Q: What are the two proteins, and where do they meet?

A: The target is a beta-lactamase-inhibitor-like PepSY-like domain-containing protein from Bacteroidota, possibly one domain of it. The binder is a 94-residue helical minibinder.

Target sequence: MKKIFLAAAFLTATVISSFANPIEKADPKAEAVFNKQFAAAQGAIWSKTEEGLLKVNFVWGGHSTVVYFNDKAEIIGSVRNMFYDQLPLTIIRSVESKYQSPVVIEVREISNEEGTKYALVLEEKTKRYNVRLNSLGEILSSEKVKK

Starting binder sequence: MSEEERRRRRYRSLSNGEIQMMYNMAENLMIRARSFLAKYIKKKDDGDLSEDEKEEAKELIEALEEFLEKYGEYLSDGTKEDLEELIEMLEAIL

Modelled complex:
């Protein structure tokens, strides 16, 4: 039950950050996995989600990144902030074919066992949208939000 | 109409260039705050921060708060919450 709900919450990527309490010492197994996979990471801060899921926030390749671990110290997903012009061309084409001259406020790349998705916040004229796309550029959702 | 309503009507949409500048500033602040926190979270248990370190933390908090004051209504909810979380983490180590 909790594993299914945590995966679903992560996949929606509505980042409603609750207050995180930093952990001075993370699980040593998770730290070893992290150090192996993200050798050049800077500024790593370990914490837990409200659901108790272990996560680490850091800078990698110049981008703010968060990685999530299960209770077996396996990486189950990641979220990376990026700029719009760093997106695959396929994603950019889909956004620009759907929206008239969009102003892209935020881009997050979300990866988990189901694949990679993109969560954008963009404005078209005076309206703001939360837009999700899969790695093929198919728009999975477009929800109008309050600015 | 009230002055508050008049001020809200004066807020404008940011241009593409202004959005990119805003997010560059946000990312730089997040990098600075996270790097500071990573260095000093363990140090809190080994002793107090130095006066220079406390001043740096206070300067980071002030910069984050000023950024949120100016740009908070333009940010995505997620980015705004990330910045607020960093402020709370910085406050917790003072």
């Amino acid at each position: 039950m909790k594993k299914i709900f945590l995966a679903a919450a992560f996949l929606t990527a509505t980042v409603i950050s609750s207050f995180a309490n930093p952990i001075e010492k993370a699980d040593p197994k998770a730290e070893a996995v992290f150090n192996k996979q993200f050798a050049a990471a800077q500024g790593a801060i370990w914490s837990k989600t409200e659901e108790g899921l272990l996560k680490v926030n850091f800078v990698w390749g110049g981008h703010s990144t968060v990685v999530y671990f299960n209770d077996k110290a396996e990486i189950i997903g990641s979220v990376r902030n990026m700029f719009y012009d760093q997106l695959p061309l396929t994603i950019i084409r889909s956004v620009e074919s759907k929206y008239q001259s969009p102003v892209v406020i935020e881009v997050r790349e979300i990866s988990n066992e189901e694949g990679t998705k993109y969560a954008l916040v963009l404005e078209e004229k005076t309206k703001r949208y939360n837009v999700r796309l899969n790695s093929l550029g198919e728009i999975l959702s477009s929800e109008k939000v309050k600015k | 109409m009230s002055e508050e309503e008049r001020r809200r009507r004066r807020y404008r949409s940011l241009s593409n260039g202004e959005i990119q500048m805003m997010y560059n500033m946000a990312e730089n602040l997040m990098i600075r705050a996270r790097s500071f926190l990573a260095k000093y979270i363990k140090k809190k248990d080994d002793g107090d921060l130095s006066e220079d370190e406390k001043e740096e933390a206070k300067e980071l908090i002030e910069a984050l708060e000023e950024f949120l004051e100016k740009y908070g209504e333009y940010l995505s909810d997620g980015t705004k919450e990330d910045l607020e979380e960093l402020i709370e983490m910085l406050e917790a180590i003072l």

Structures and binding outcomes alike are computed here, not measured. In the starting model, the binder's helix 2 lies along target strands, meeting Val103, Ile105, Phe83, Val59 and Ile45. Its loop at Leu75 and Ser76 reaches the target's Arg128, Glu106 and Val121, while helix 4 meets Arg108 and the loop residues Phe19 and Ala20.

Q: The first candidate combines N16V, I31M and S76K. What do those positions do beforehand?

A: Asn16 packs against the target's Val103 and Ile31 against its Val59, both from helix 2. Ser76, in the loop, hydrogen-bonds to the target's Glu106 and also touches Val121. The candidate is predicted to bind much worse than the template, which stays unchanged. The model finds no reliable placement, so there are no new contacts to read. One possible reason is that long, charged Lys76 fits poorly where a small serine sat, but the three edits are not separated.

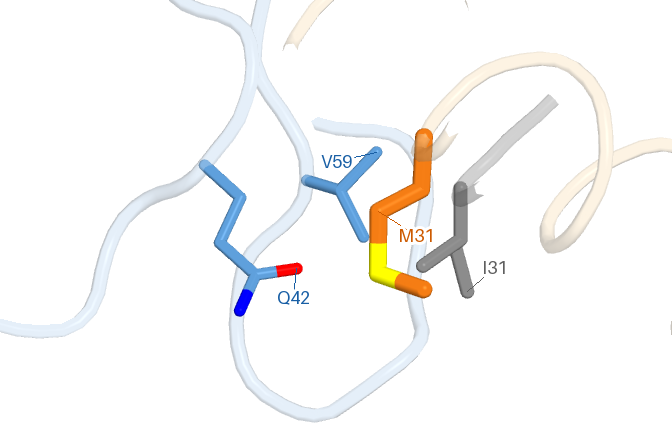
I31M beside the target's Gln42 and Val59, with the old side chain gray, the new one orange and the target's residues blue. Dashes in these pictures mark polar contacts in a single prediction; the text goes by what most predictions agree on, which may be fewer bonds.

Q: Next come S13R, Y23Q and S35V. What changes?

A: Tyr23 packs on the target's Phe83 and Glu106. Ser13 lies at the edge near Glu123 and Lys125, and Ser35 grazes Gly43. This candidate is predicted to bind better, and it becomes the template. Gln23 keeps the Phe83 contact, and its side chain hydrogen-bonds to the backbone of Ile105. Arg13 and Val35 make only slight contacts, while Glu73 gains a backbone hydrogen bond to the target's Arg128. Gln23's polar amide probably suits the exposed strand backbone, though the gain belongs to the set.

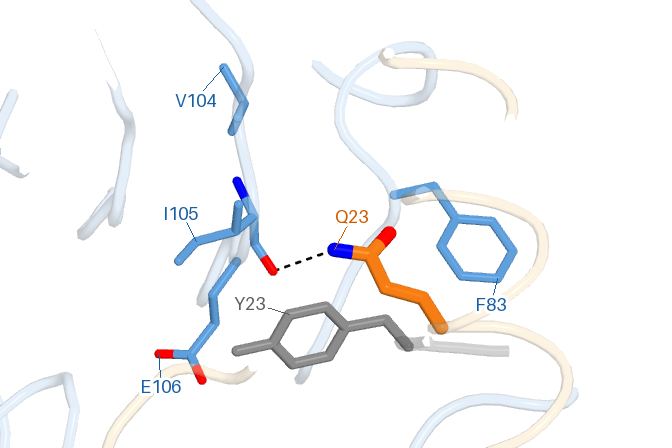
Y23Q beside the target's Phe83, Val104, Ile105 and Glu106.

Q: What about E27A with K39A?

A: Glu27, on helix 2, hydrogen-bonds to the target's Ser64 and Asn81; Lys39 has no steady target contact. The candidate is predicted to bind about equally well, so the template stays. Ala27 touches nothing steadily, and contacts from Tyr11 to Glu123 and from Ile19 to Ile105 also disappear. The contacts do not explain why losing so much costs so little.

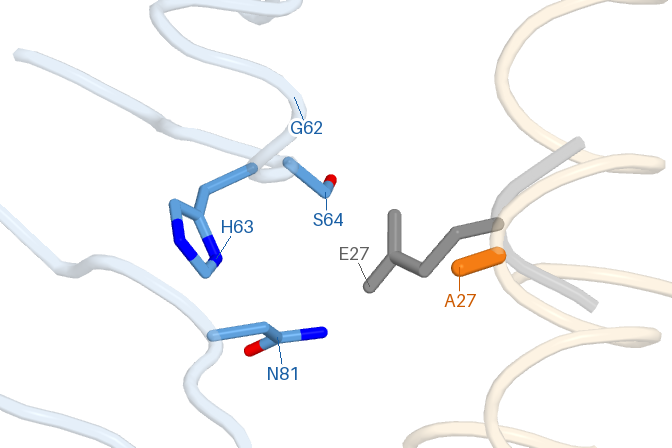
E27A beside the target's Gly62, His63, Ser64 and Asn81.

Q: And I19G, Q20G, E27D and E85F together?

A: Ile19 packs on the target's Val103 and Ile105, Gln20 on Phe83, and Glu27 holds Ser64 and Asn81. Glu85, on helix 4, just grazes Ser17. The set is predicted to bind much worse, leaving the template in place. No dependable pose emerges. The two glycines are a likely contributor, since they strip away packing side chains and make a helix more flexible.

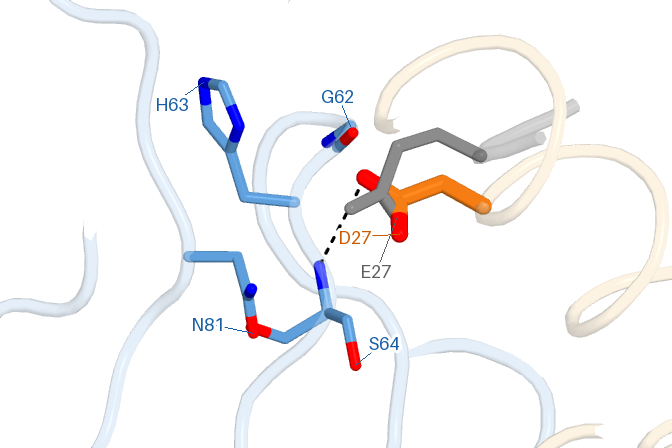
E27D beside the target's Gly62, His63, Ser64 and Asn81.

Q: Suppose the edits are N16W, I19M, E81L and E85Q.

A: In this template, Asn16's side chain hydrogen-bonds to the backbone of the target's Pro102 and Val104, and Ile19 packs on Val103 and Ile105. Glu81 and Glu85 sit lightly near Val15 and Ser17. The candidate is predicted to bind much worse and is set aside. Again the model offers no trustworthy pose. Tryptophan is far bulkier than asparagine and may not fit at position 16, but the other edits could share the blame.

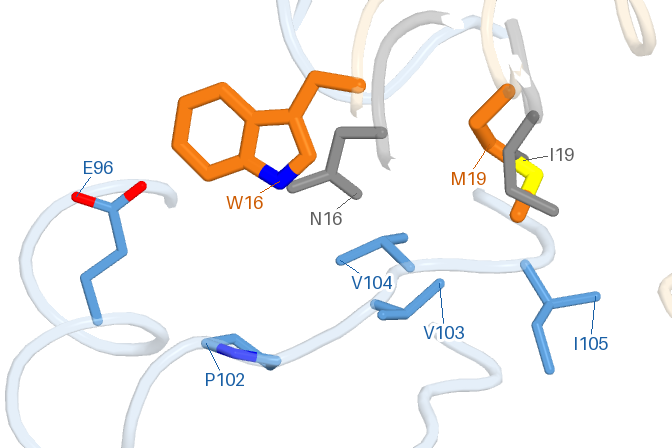
I19M and N16W beside the target's Pro102, Val103, Val104 and Ile105.

Q: Now I31L and A38S.

A: Ile31 packs on the target's Val59, and Ala38 on Gly43. With both edits the candidate is predicted to bind better, and it is the new template. Leu31 keeps Val59 and adds Gln42; Ser38 still packs on Gly43, and Ile41 now reaches Glu24. Leucine's different branching may let it cover more surface than isoleucine, although the pair is not tested apart.

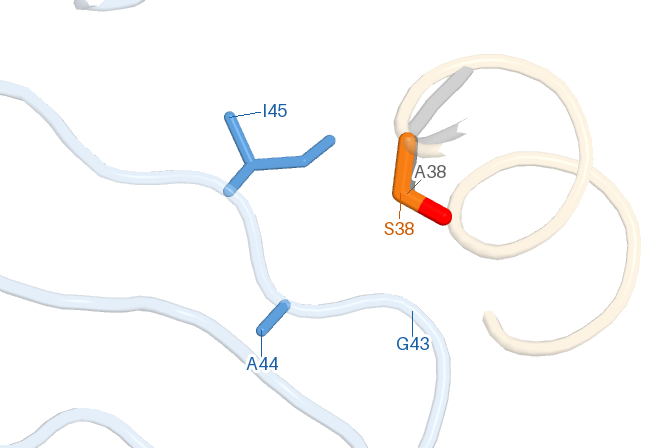
A38S beside the target's Gly43, Ala44 and Ile45.

Q: What do L31I, E73Q, E85R and E88L do to it?

A: Leu31 covers the target's Gln42 and Val59, Glu73 makes its backbone hydrogen bond to Arg128, and Glu85 skims Ser17, Ser18 and Ala20. Glu88 has no steady target contact. The candidate is predicted to bind worse, so the template holds. Ile31 loses Gln42, Arg85 packs on Ser18, Gln73 keeps the backbone bond and Leu88 still touches nothing steadily. The lost Gln42 contact fits the drop, but cannot be singled out as its cause.

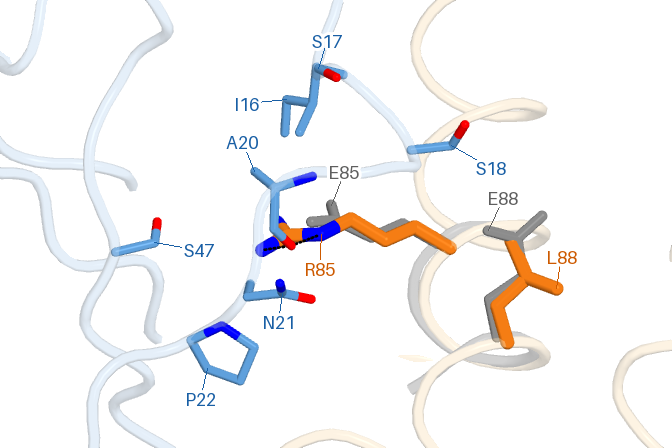
E85R and E88L beside the target's Ser17, Ser18, Ala20 and Pro22.

Q: How does D82E with E88D fare?

A: Asp82, on helix 4, forms a salt bridge with the target's Arg108, while Glu88 lacks a steady contact. The candidate is predicted to bind about as well as the template, which remains. Glu82 keeps the salt bridge and Asp88 stays out of contact. Both edits preserve negative charge, which probably explains the small effect.

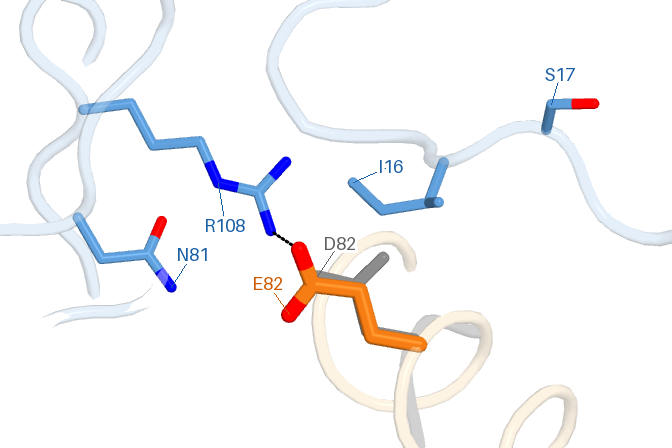
D82E beside the target's Ile16, Ser17, Asn81 and Arg108.

Q: And R6Y, I19V, E81D and D82E?

A: Arg6 and Glu81 have no steady target contact. Ile19 packs on the target's Val103 and Ile105, and Asp82 pairs with Arg108. Predicted binding is again roughly level, so nothing carries forward. Val19 keeps only Ile105, as might be expected of a smaller side chain. Glu82 holds Arg108, Asp81 brushes Thr14 and Ile16, Tyr6 remains out of contact, and Lys44 gains a salt bridge to Glu24.

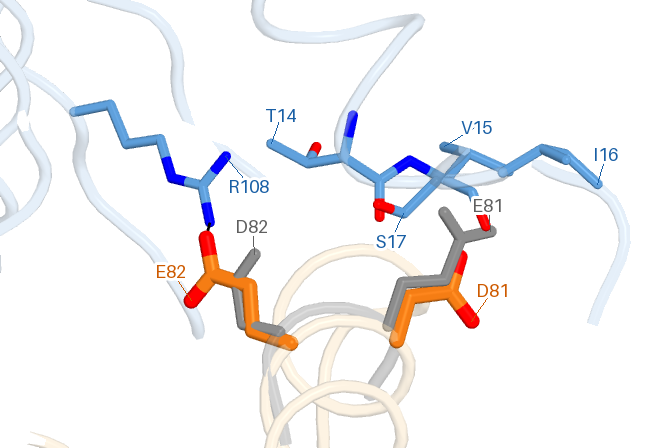
D82E and E81D beside the target's Thr14, Ile16, Ser17 and Arg108.

Q: The next candidate has K39A, I41F and K44P.

A: Ile41 packs on the target's Pro22, Glu24 and Ile45, Lys44 sits loosely near Glu24, and Lys39 is out of contact. It is predicted to bind about the same, and the template stands. Phe41 keeps Pro22 and Ile45 but loses Glu24; Pro44 and Ala39 touch nothing steadily. Ser38's side chain gains a hydrogen bond to the backbone of Ala44. Phenylalanine is still hydrophobic, which may be why position 41 tolerates it.

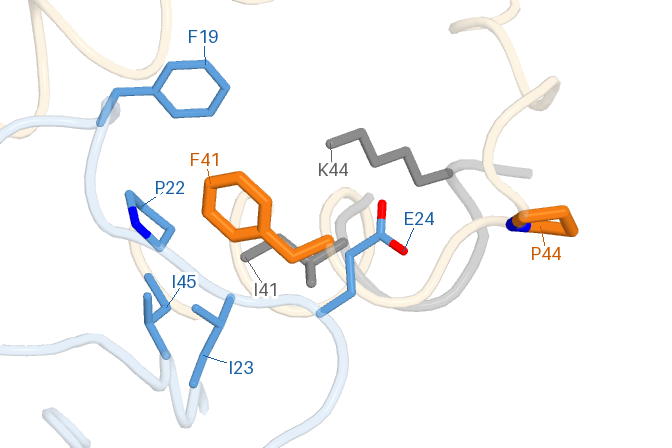
I41F and K44P beside the target's Pro22, Glu24 and Ile45.

Q: What follows from Y11N, E27Q, L31S and S38M?

A: Tyr11 sits at the margin near the target's Glu123. Glu27 packs on His63 and hydrogen-bonds to Ser64 and Asn81, Leu31 covers Gln42 and Val59, and Ser38 rests on Gly43. The candidate is predicted to bind much worse and is dropped. No confident arrangement replaces those contacts. Serine at 31 gives up most of a hydrophobic side chain, a plausible part of the loss.

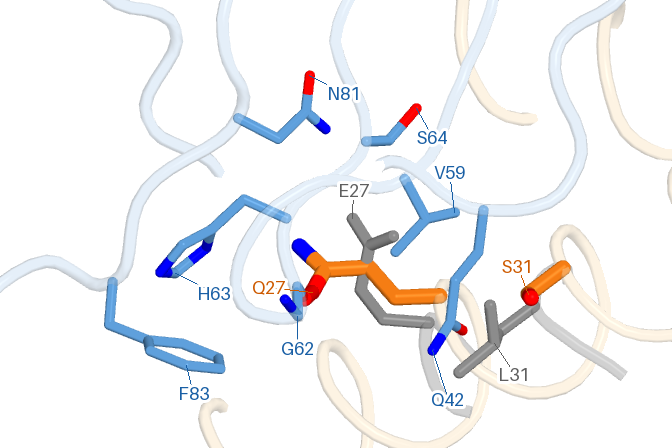
E27Q and L31S beside the target's Gln42, Val59, His63, Ser64 and Asn81.

Q: Consider Q20I, L37E, D82F and E88Q.

A: Gln20 packs on the target's Phe83 and hydrogen-bonds to Asp85, Leu37 packs on Ile45, and Asp82 pairs with Arg108. Glu88 is out of contact. This set is predicted to bind much worse, and the template is kept. The new pose is too uncertain to interpret. L37E puts a charge where a hydrophobic residue met Ile45, which probably hurts, though D82F also removes the charge facing Arg108.

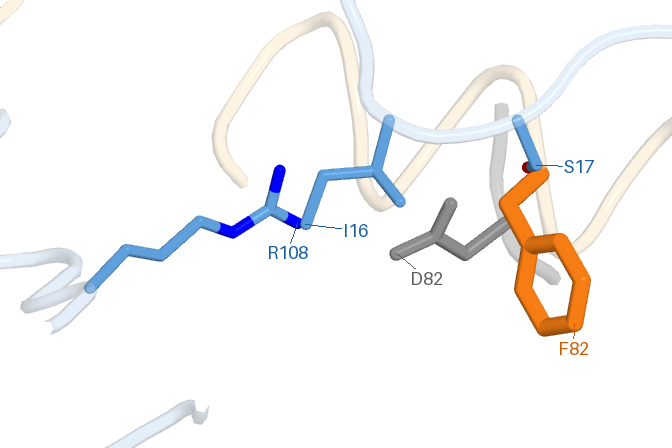
D82F laid onto the earlier design's pose, beside the target's Ile16, Ser17 and Arg108.

Q: What of S15N, M30I, D45E and E88D?

A: Ser15 and Glu88 have no steady target contact, Met30 grazes Ser64, and Asp45 lies near the target's Glu24, a like charge. The candidate is predicted to bind better and becomes the template. Ile30 lightly meets Val59 as well as Ser64, and Arg34 gains packing on Phe58. Glu45 no longer sits steadily by Glu24, though Ile41 loses its contact there too. Asn15 and Asp88 remain out of contact. Less repulsion at Glu24 may help, but the edits are not separated.

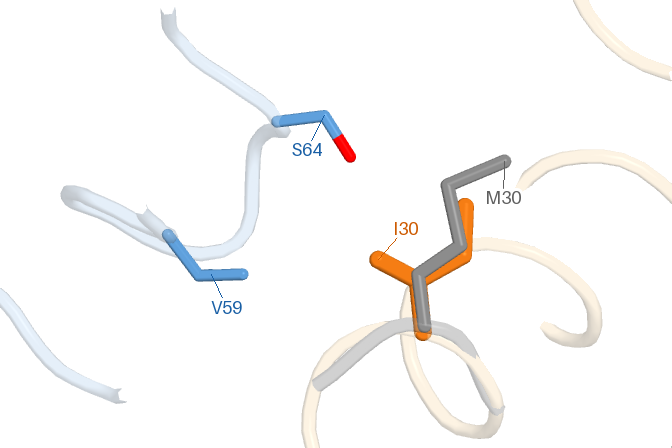
M30I beside the target's Val59 and Ser64.

Q: Then I19V and D82E, as a pair on this template?

A: Ile19 packs on the target's Val103 and Ile105, and Asp82 pairs with Arg108. The pair is predicted to bind better, so both edits carry forward. Val19 keeps both contacts. Glu82 leaves Arg108, packs on Ser17 and hydrogen-bonds to Ser64. Nearby, Glu27 gains His63 but loses a bond to Ser64's side chain, Ile30 packs on Ser64, and Glu85's side chain bonds to the backbone of Ser18. Glutamate's extra length may help it reach this polar patch, yet the same edit brought no gain in earlier sets.

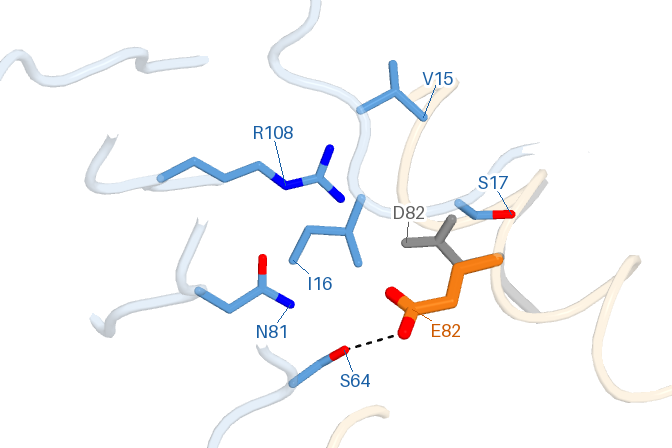
D82E beside the target's Ser17, Ser64, Asn81 and Arg108.

Q: And E5A with R7K?

A: Both residues are on helix 1, without steady target contact. The candidate is predicted to bind about equally well, and the template is retained. Ala5 and Lys7 also stay clear of the target. Asn16 loses its bonds to the backbone of Pro102 and Val104, and Gln20 loses Phe83; the contacts do not explain why the prediction stays level.

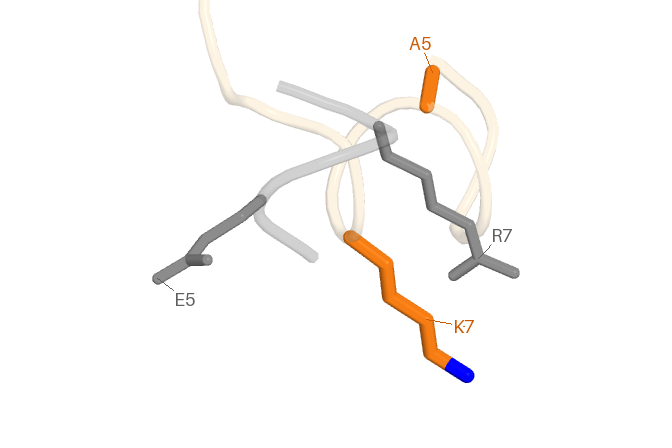
E5A and R7K, with the old binder laid onto the new pose and no target residue close enough to be drawn.

Q: Which design stands as the overall best?

A: It is the template formed by I19V and D82E, together with all the edits carried forward before them. It is predicted to bind much better than the starting design.

Final binder sequence: MSEEERRRRRYRRLNNGEVQMMQNMAENLILRARVFLSKYIKKKEDGDLSEDEKEEAKELIEALEEFLEKYGEYLSDGTKEELEELIDMLEAIL

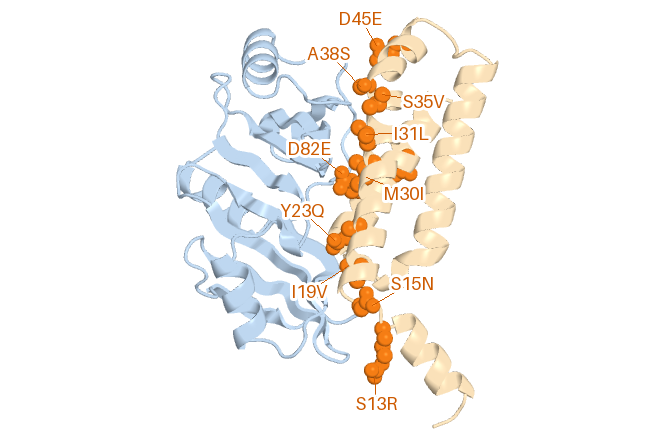
The whole final complex, with the target pale blue, the binder pale orange and the side chains that differ from the start as orange spheres.

Q: What, then, does this target want from a binder?

A: The predictions favor a helix 2 with a hydrophobic stripe and polar groups beside it. Position 19 suits a branched hydrophobic residue against the target's Val103 and Ile105. Leucine looks best at 31, over Gln42 and Val59, and Leu37 faces Ile45. Position 41 accepts isoleucine or phenylalanine near Pro22. Position 38 favors a small residue against Gly43.

Among the polar positions, Gln23 suits Phe83 and the backbone of Ile105. Asn16 and Gln20 also look worth keeping, though their replacements were tested only in sets, and one level result lost some of their contacts. Glu27 makes many bonds, yet alanine there costs little in one pair, so its importance is unsettled.

Elsewhere, small Ser76 meets Glu106 and Val121, and an acid at 82 can serve either Arg108 or the Ser17 and Ser64 patch. The sets that fare worst suggest avoiding glycines in helix 2, bulk at 16 or 38, a polar residue at 31, a charge at 37 and the loss of the acid at 82. These remain cautions, since each comes from combined edits. Extra negative charge near the target's Glu24 also looks unhelpful; Glu45 still lies close to it in the final model.